The target was the autoproteolytic subunit of translesion error-prone DNA polymerase V from Spartinivicinus.

Target sequence: MQVIQRYTAKQHASQVTVPLLSSHVAAGFPSPADDYVEADLNLHDFAVKHPAATFFVRAKGESMVEVGIQSGDILVVDRALTPQNGDVVIAALDGELTVKQLQLAKNKAWLIPRNPQFKPIEITEHFDCVIWGVVAHSLHSFR

Starting minibinder: SPLTLQEIKLRAMKRVLDKHGVPFDPDDPLFGIEAAQFFRVAKEDPEIRREYDAAIAEVRREQ

All structures and binding outcomes described here were predicted from modelled interfaces, and none was measured.

The first variant carried R40D in the binder's second helix, where Arg40 lay against the target's loop residue Gly95. Owing to this substitution, the predicted complex weakened, and the starting design remained the reference, the best design so far and the parent of the next variant. Asp40 still touched Gly95, so the contacts did not explain the loss, although a carboxylate near the target's Asp94 may have been repelled.

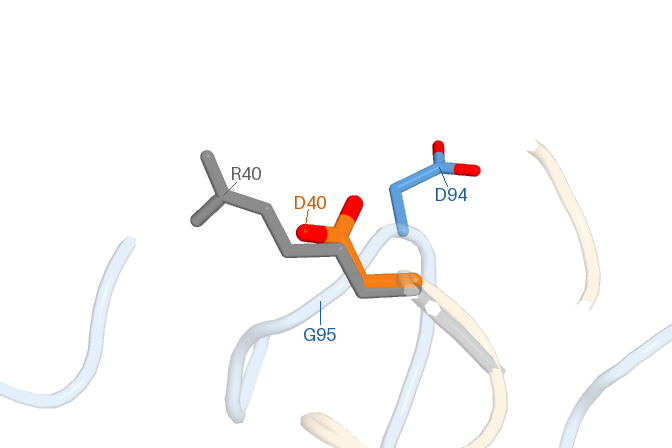
R40D beside target Asp94 and Gly95, with the old side chain in gray, the new one in orange and target residues in blue. The close-ups each come from a single predicted structure, whose polar contacts are dashed; the text counts only contacts that most of the models share.

In the first helix, L10F replaced a leucine that rested on Val130, in a strand of the target. Relative to the reference, it was predicted to disfavor complex formation, and it was dropped. Phe10 still met Val130, but binder Leu30 parted from target Phe55, and binder Ile33 from target Leu97. The larger ring probably disturbed the seating of other hydrophobic groups without finding a new partner.

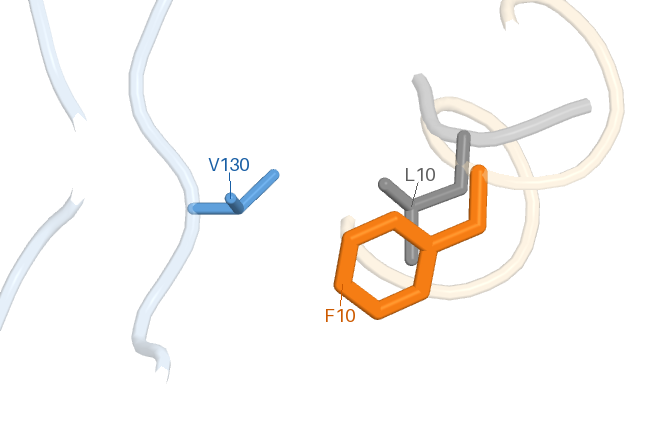
L10F beside target Val130.

F39L altered a second-helix phenylalanine that lay across target Asp128, Cys129 and Val130. The prediction was a probable loss in affinity, so Phe39 stayed. Leu39 touched target Ala92 and Asp128 but no longer reached Cys129 or Val130, while contacts elsewhere were both made and broken. Hydrophobicity alone seemed insufficient at a site that the broad aromatic ring had spanned.

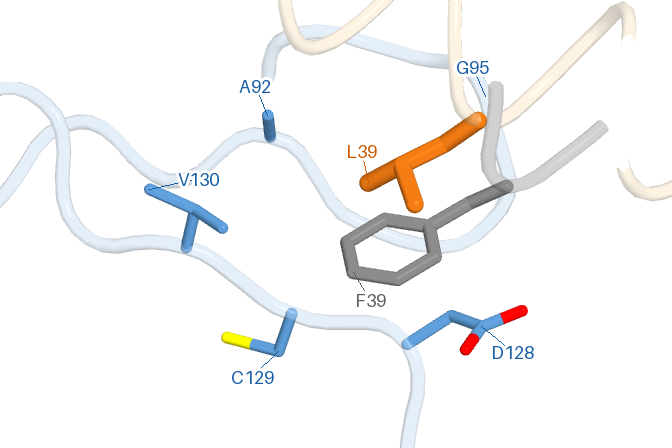
F39L with target Ala92, Asp128, Cys129 and Val130.

F39S exchanged the same ring, lying on target residues 128 to 130, for a small polar group. Grafting it onto the reference loosened the modelled grip on the target, and it was set aside. Ser39 touched target Leu93 and hydrogen-bonded to Asp128 and the backbone of Asp94, while other binder residues gained contacts with target His126 and Asp128. These additions apparently could not replace the aromatic packing, perhaps because polar groups must give up water before pairing.

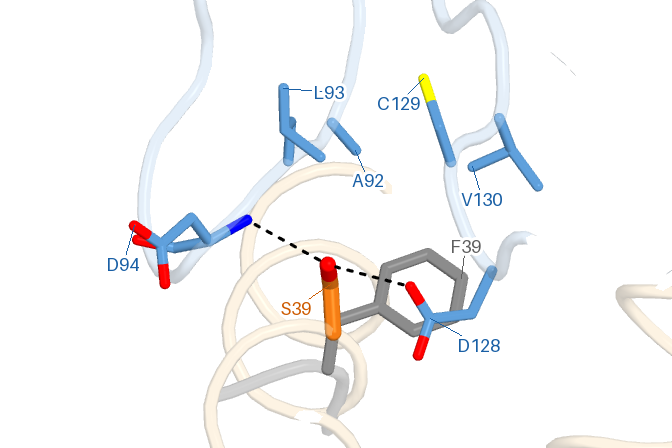
F39S among target Leu93, Asp94, Asp128, Cys129 and Val130.

R40Q put a neutral amide in place of the arginine beside target Gly95. With this substitution, the complex was predicted to hold about as well as before, and the reference was unchanged. Gln40 kept the Gly95 contact; binder Ala36 lost its backbone hydrogen bond to that glycine, and some hydrophobic contacts changed partners. A positive charge thus seemed dispensable at position 40 when the replacement was flexible, polar and uncharged.

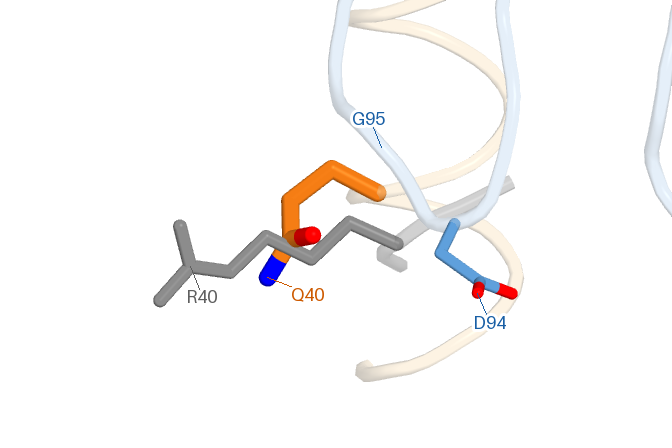
R40Q beside target Asp94 and Gly95.

Q6W changed a first-helix glutamine that touched target Val130 and Ile131 and hydrogen-bonded to the latter's backbone. Compared with the reference, the variant appeared less inclined to form the modelled complex and was not retained. Trp6 reached additional target residues, Pro83, Leu102, Leu104 and Ile123, but the hydrogen bond disappeared. Binder Lys9 also lost its bond to the backbone of target Cys129 and its contact with Val130. The wider hydrophobic footprint probably did not repay the loss of these well-placed interactions.

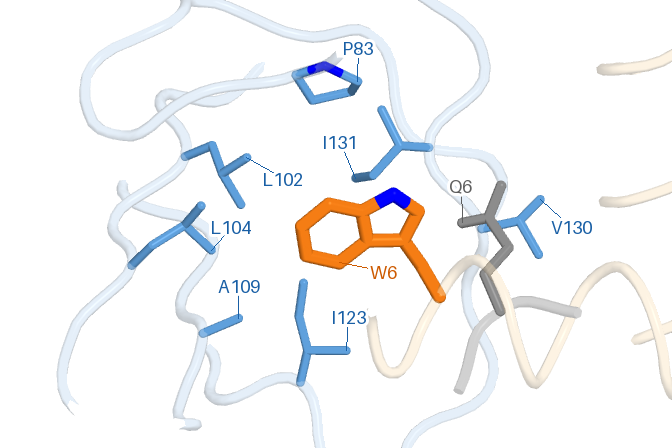
Q6W among target Pro83, Leu102, Leu104, Ile123, Val130 and Ile131.

Early in the second helix, I33M replaced an isoleucine in contact with target Arg6 and Leu97. The prediction was a probable gain in affinity, and this variant became the reference. Met33 kept only the Leu97 contact, so added contacts did not account for the gain. Methionine, which lacks isoleucine's beta branch, may simply have suited the helix better.

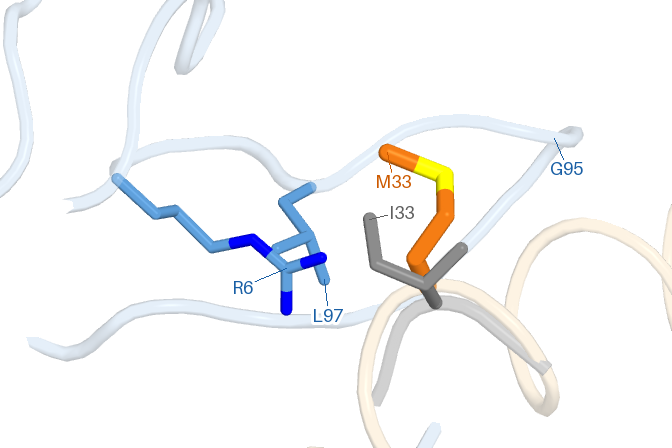
I33M with target Arg6, Gly95 and Leu97.

F31L lay in the loop preceding the second helix, where Phe31 leaned on target Arg79 and Trp132. Introducing it into the new reference weakened the predicted hold on the target, and it was discarded. Leu31 lost Arg79 and only grazed Trp132, which suggested that its short, forked side chain lacked the reach or shape to settle against the indole.

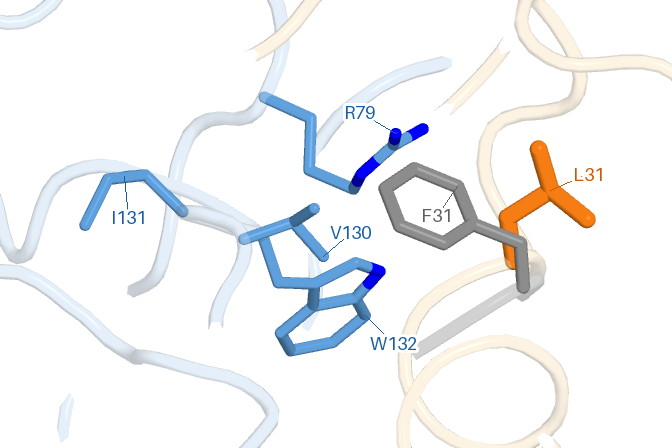
F31L with target Arg79, Val130, Ile131 and Trp132.

Near the binder's amino terminus, L5E replaced a leucine nestled against target Thr124 and Glu125. Owing to this substitution, the computed complex weakened greatly, so Leu5 was kept. Glu5 touched only Thr124. Binder Lys9 lost its hydrogen bond to the Thr124 backbone, and both it and binder Ile56 lost contact with Glu125. Repulsion between the two glutamates probably unsettled the fit along this target loop.

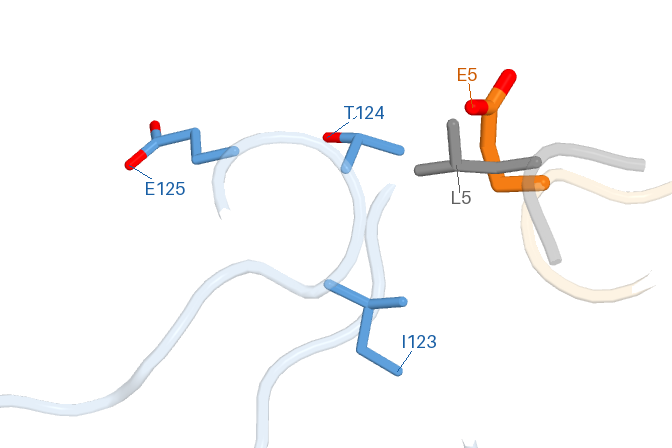
L5E beside target Ile123, Thr124 and Glu125.

R40W placed an indole where the binder's arginine met target Gly95. Relative to the reference, it was predicted to disfavor association, and the arginine remained. Trp40 lay against target Asp94 instead, and binder Met33 came away from target Leu97. A bulky, rigid ring seemed less suited to this polar turn than the flexible arginine or glutamine.

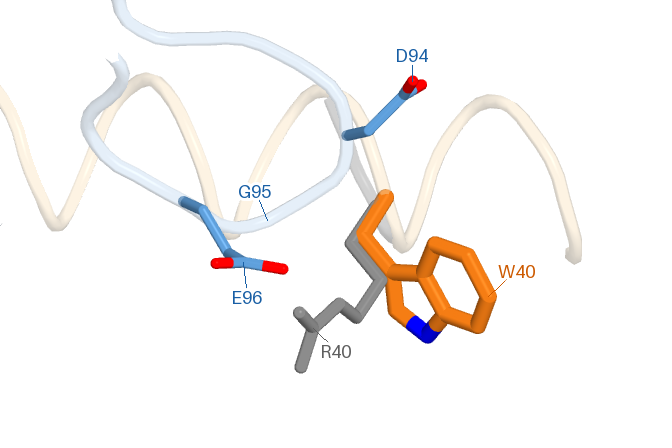
R40W beside target Asp94, Gly95 and Glu96.

Q6D introduced a shorter, acidic side chain for the glutamine that contacted target Val130 and Ile131. The computed outcome was a likely gain in affinity, and Q6D joined I33M in the reference. Asp6 preserved the Val130 contact and the hydrogen bond to the Ile131 backbone, although packing against Ile131 lapsed, as did that of binder Met33 against target Leu97. A compact carboxylate may have been a better acceptor for the backbone amide, consistent with the decline when tryptophan removed this bond.

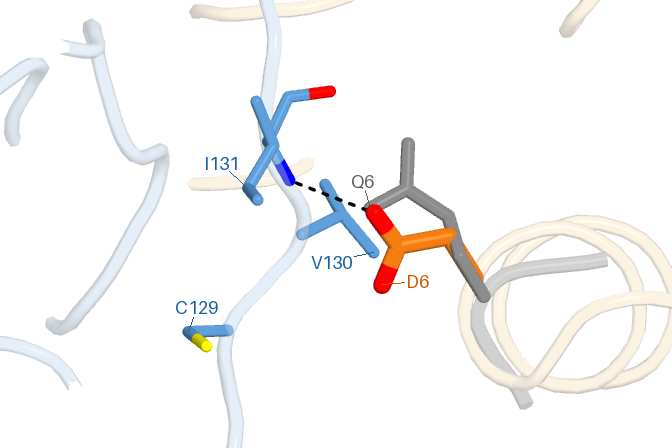
Q6D beside target Cys129, Val130 and Ile131.

A36S added a hydroxyl to a second-helix alanine that fitted against target Ala92, Gly95 and Glu96 and shared a main-chain hydrogen bond with Gly95. Grafting it onto the reference severely loosened the predicted grip, and it went no further. No reliable bound arrangement emerged, so new contacts could not be assigned. The close approach of the two backbones probably left little room for a larger, polar group.

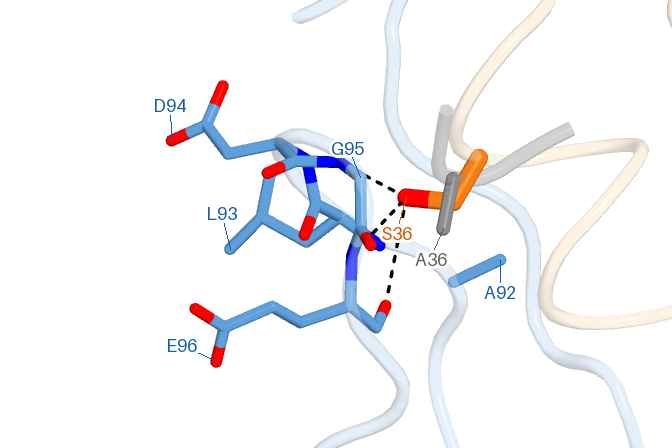
A36S with target residues Ala92 through Glu96.

In the third helix, R49H replaced an arginine that formed a salt bridge with target Asp128. As a result, the predicted complex became much weaker, and Arg49 was retained. The variant could not be placed on the target with confidence. Histidine, shorter and mostly uncharged at neutral pH, was presumably unable to sustain the ion pair.

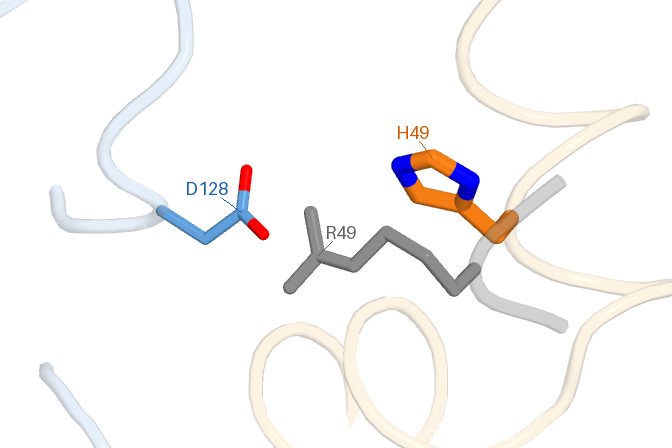
R49H with target Asp128.

G32Q gave a side chain to a glycine at the start of the second helix, which only brushed target Ala92, Leu97 and Trp132. Against the reference, it was predicted to disfavor complex formation strongly, and it was abandoned. Gln32 contacted Leu97 and Trp132 and hydrogen-bonded to the latter, so the contacts alone offered no explanation. Glycine may have allowed a close approach of the helix that glutamine could match only with strain.

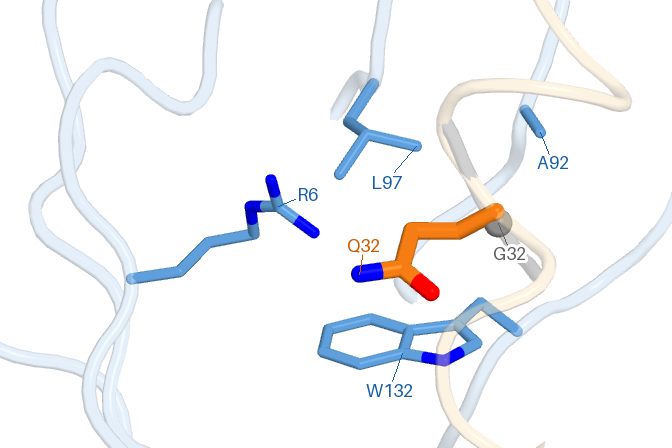
G32Q among target Arg6, Ala92, Leu97 and Trp132.

F31M put a flexible thioether in place of the loop phenylalanine lying on target Arg79 and Trp132. The prediction pointed to a large gain in affinity, and the substitution was carried forward with I33M and Q6D. Met31 packed against Trp132 alone. Binder Leu10 now reached Trp132 too, the backbone of binder Pro26 hydrogen-bonded to Arg79, and binder Pro29 met target Ala53, though binder Leu30 left target Phe55. The unbranched chain probably maintained the indole packing that leucine could not, while letting its neighbors settle more favorably.

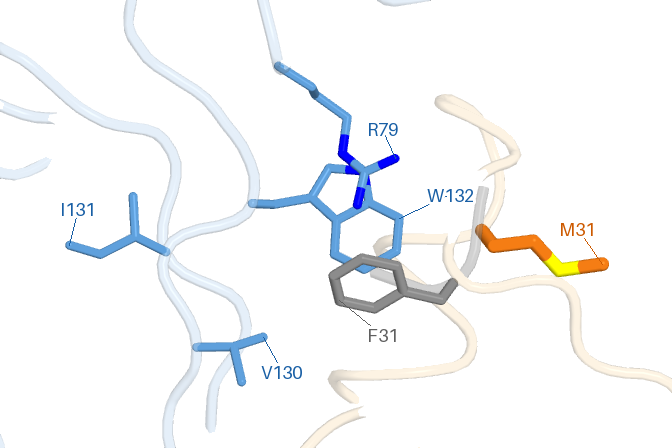
F31M with target Arg79, Val130, Ile131 and Trp132.

In the same loop, D27E lengthened an aspartate that made only glancing contact with target Arg79. Adding it to the reference left the modelled grip essentially unchanged, and it was not adopted. Glu27 remained at the fringe of Arg79, so the extra methylene apparently brought no useful charge pairing.

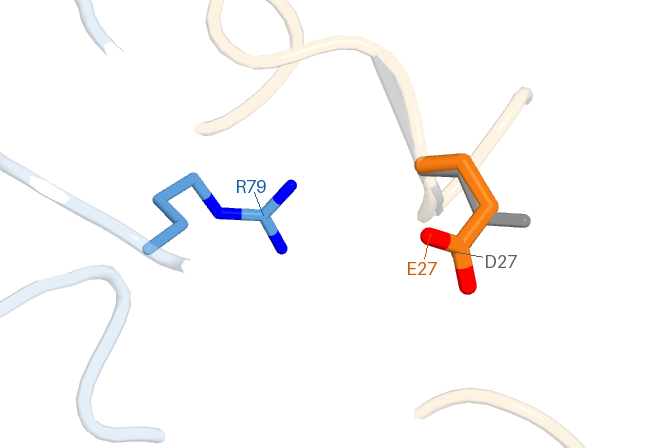
D27E beside target Arg79.

Y52R replaced a third-helix tyrosine that scarcely contacted target Asp128. Owing to this substitution, the predicted complex weakened sharply, and the reference stood. No dependable binding geometry was obtained, despite the apparent match of charges. The tyrosine's marginal contact did not explain so large an effect; its ring may have supported the packing of the binder's own helices.

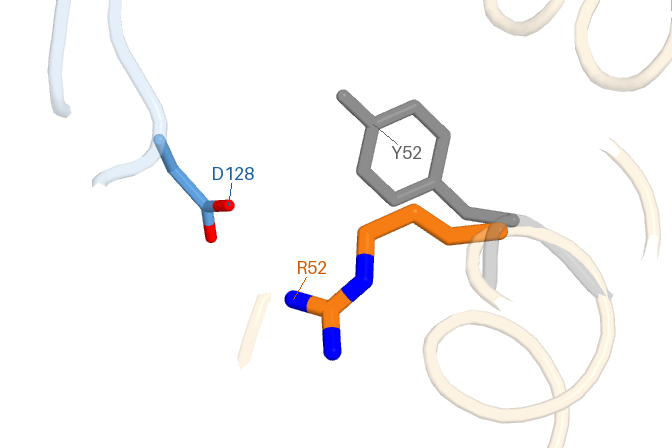
Y52R, laid onto the earlier design's pose, with target Asp128.

The best design overall combined Q6D, F31M and I33M. Its interface was modelled with confidence, and it was predicted to bind far better than the starting design.

Final minibinder: SPLTLDEIKLRAMKRVLDKHGVPFDPDDPLMGMEAAQFFRVAKEDPEIRREYDAAIAEVRREQ

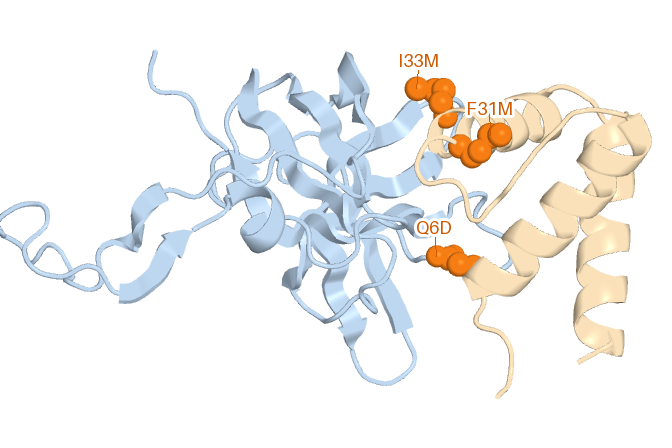
The whole final complex, with the target in pale blue, the binder in pale orange and the side chains changed by Q6D, F31M and I33M as orange spheres.

The predictions favored a binder that combined hydrogen bonds to the target's backbone with closely fitted hydrophobic packing. In the binder's first helix, this meant a nonpolar Leu5 against target Thr124 and Glu125, a short acceptor such as Asp6 for the backbone of target Ile131, Lys9 to bond with the backbones of target Thr124, Phe127 and Cys129, and Leu10 against target Val130 and Trp132. In the binder's loop and second helix, they favored flexible methionines at positions 31 and 33, very small residues at 32 and 36, and an aromatic ring at 39. Position 40 accepted arginine or glutamine, and position 27 either acidic residue. In the third helix, Arg49 and Arg60 supplied long, positive side chains for target Asp128 and Glu125, and Tyr52 was preferred to arginine despite its slight contact.

The predictions disfavored acidic residues at binder positions 5 and 40, near the target's own carboxylates, and bulky aromatics at 6, 10 and 40. They also went against leucine at 31, enlargement at 32 or 36, and smaller replacements for Phe39 or Arg49. Additional contacts were a poor guide by themselves: the favored substitutions were modest in size and preserved the hydrogen bonds to the target's backbone.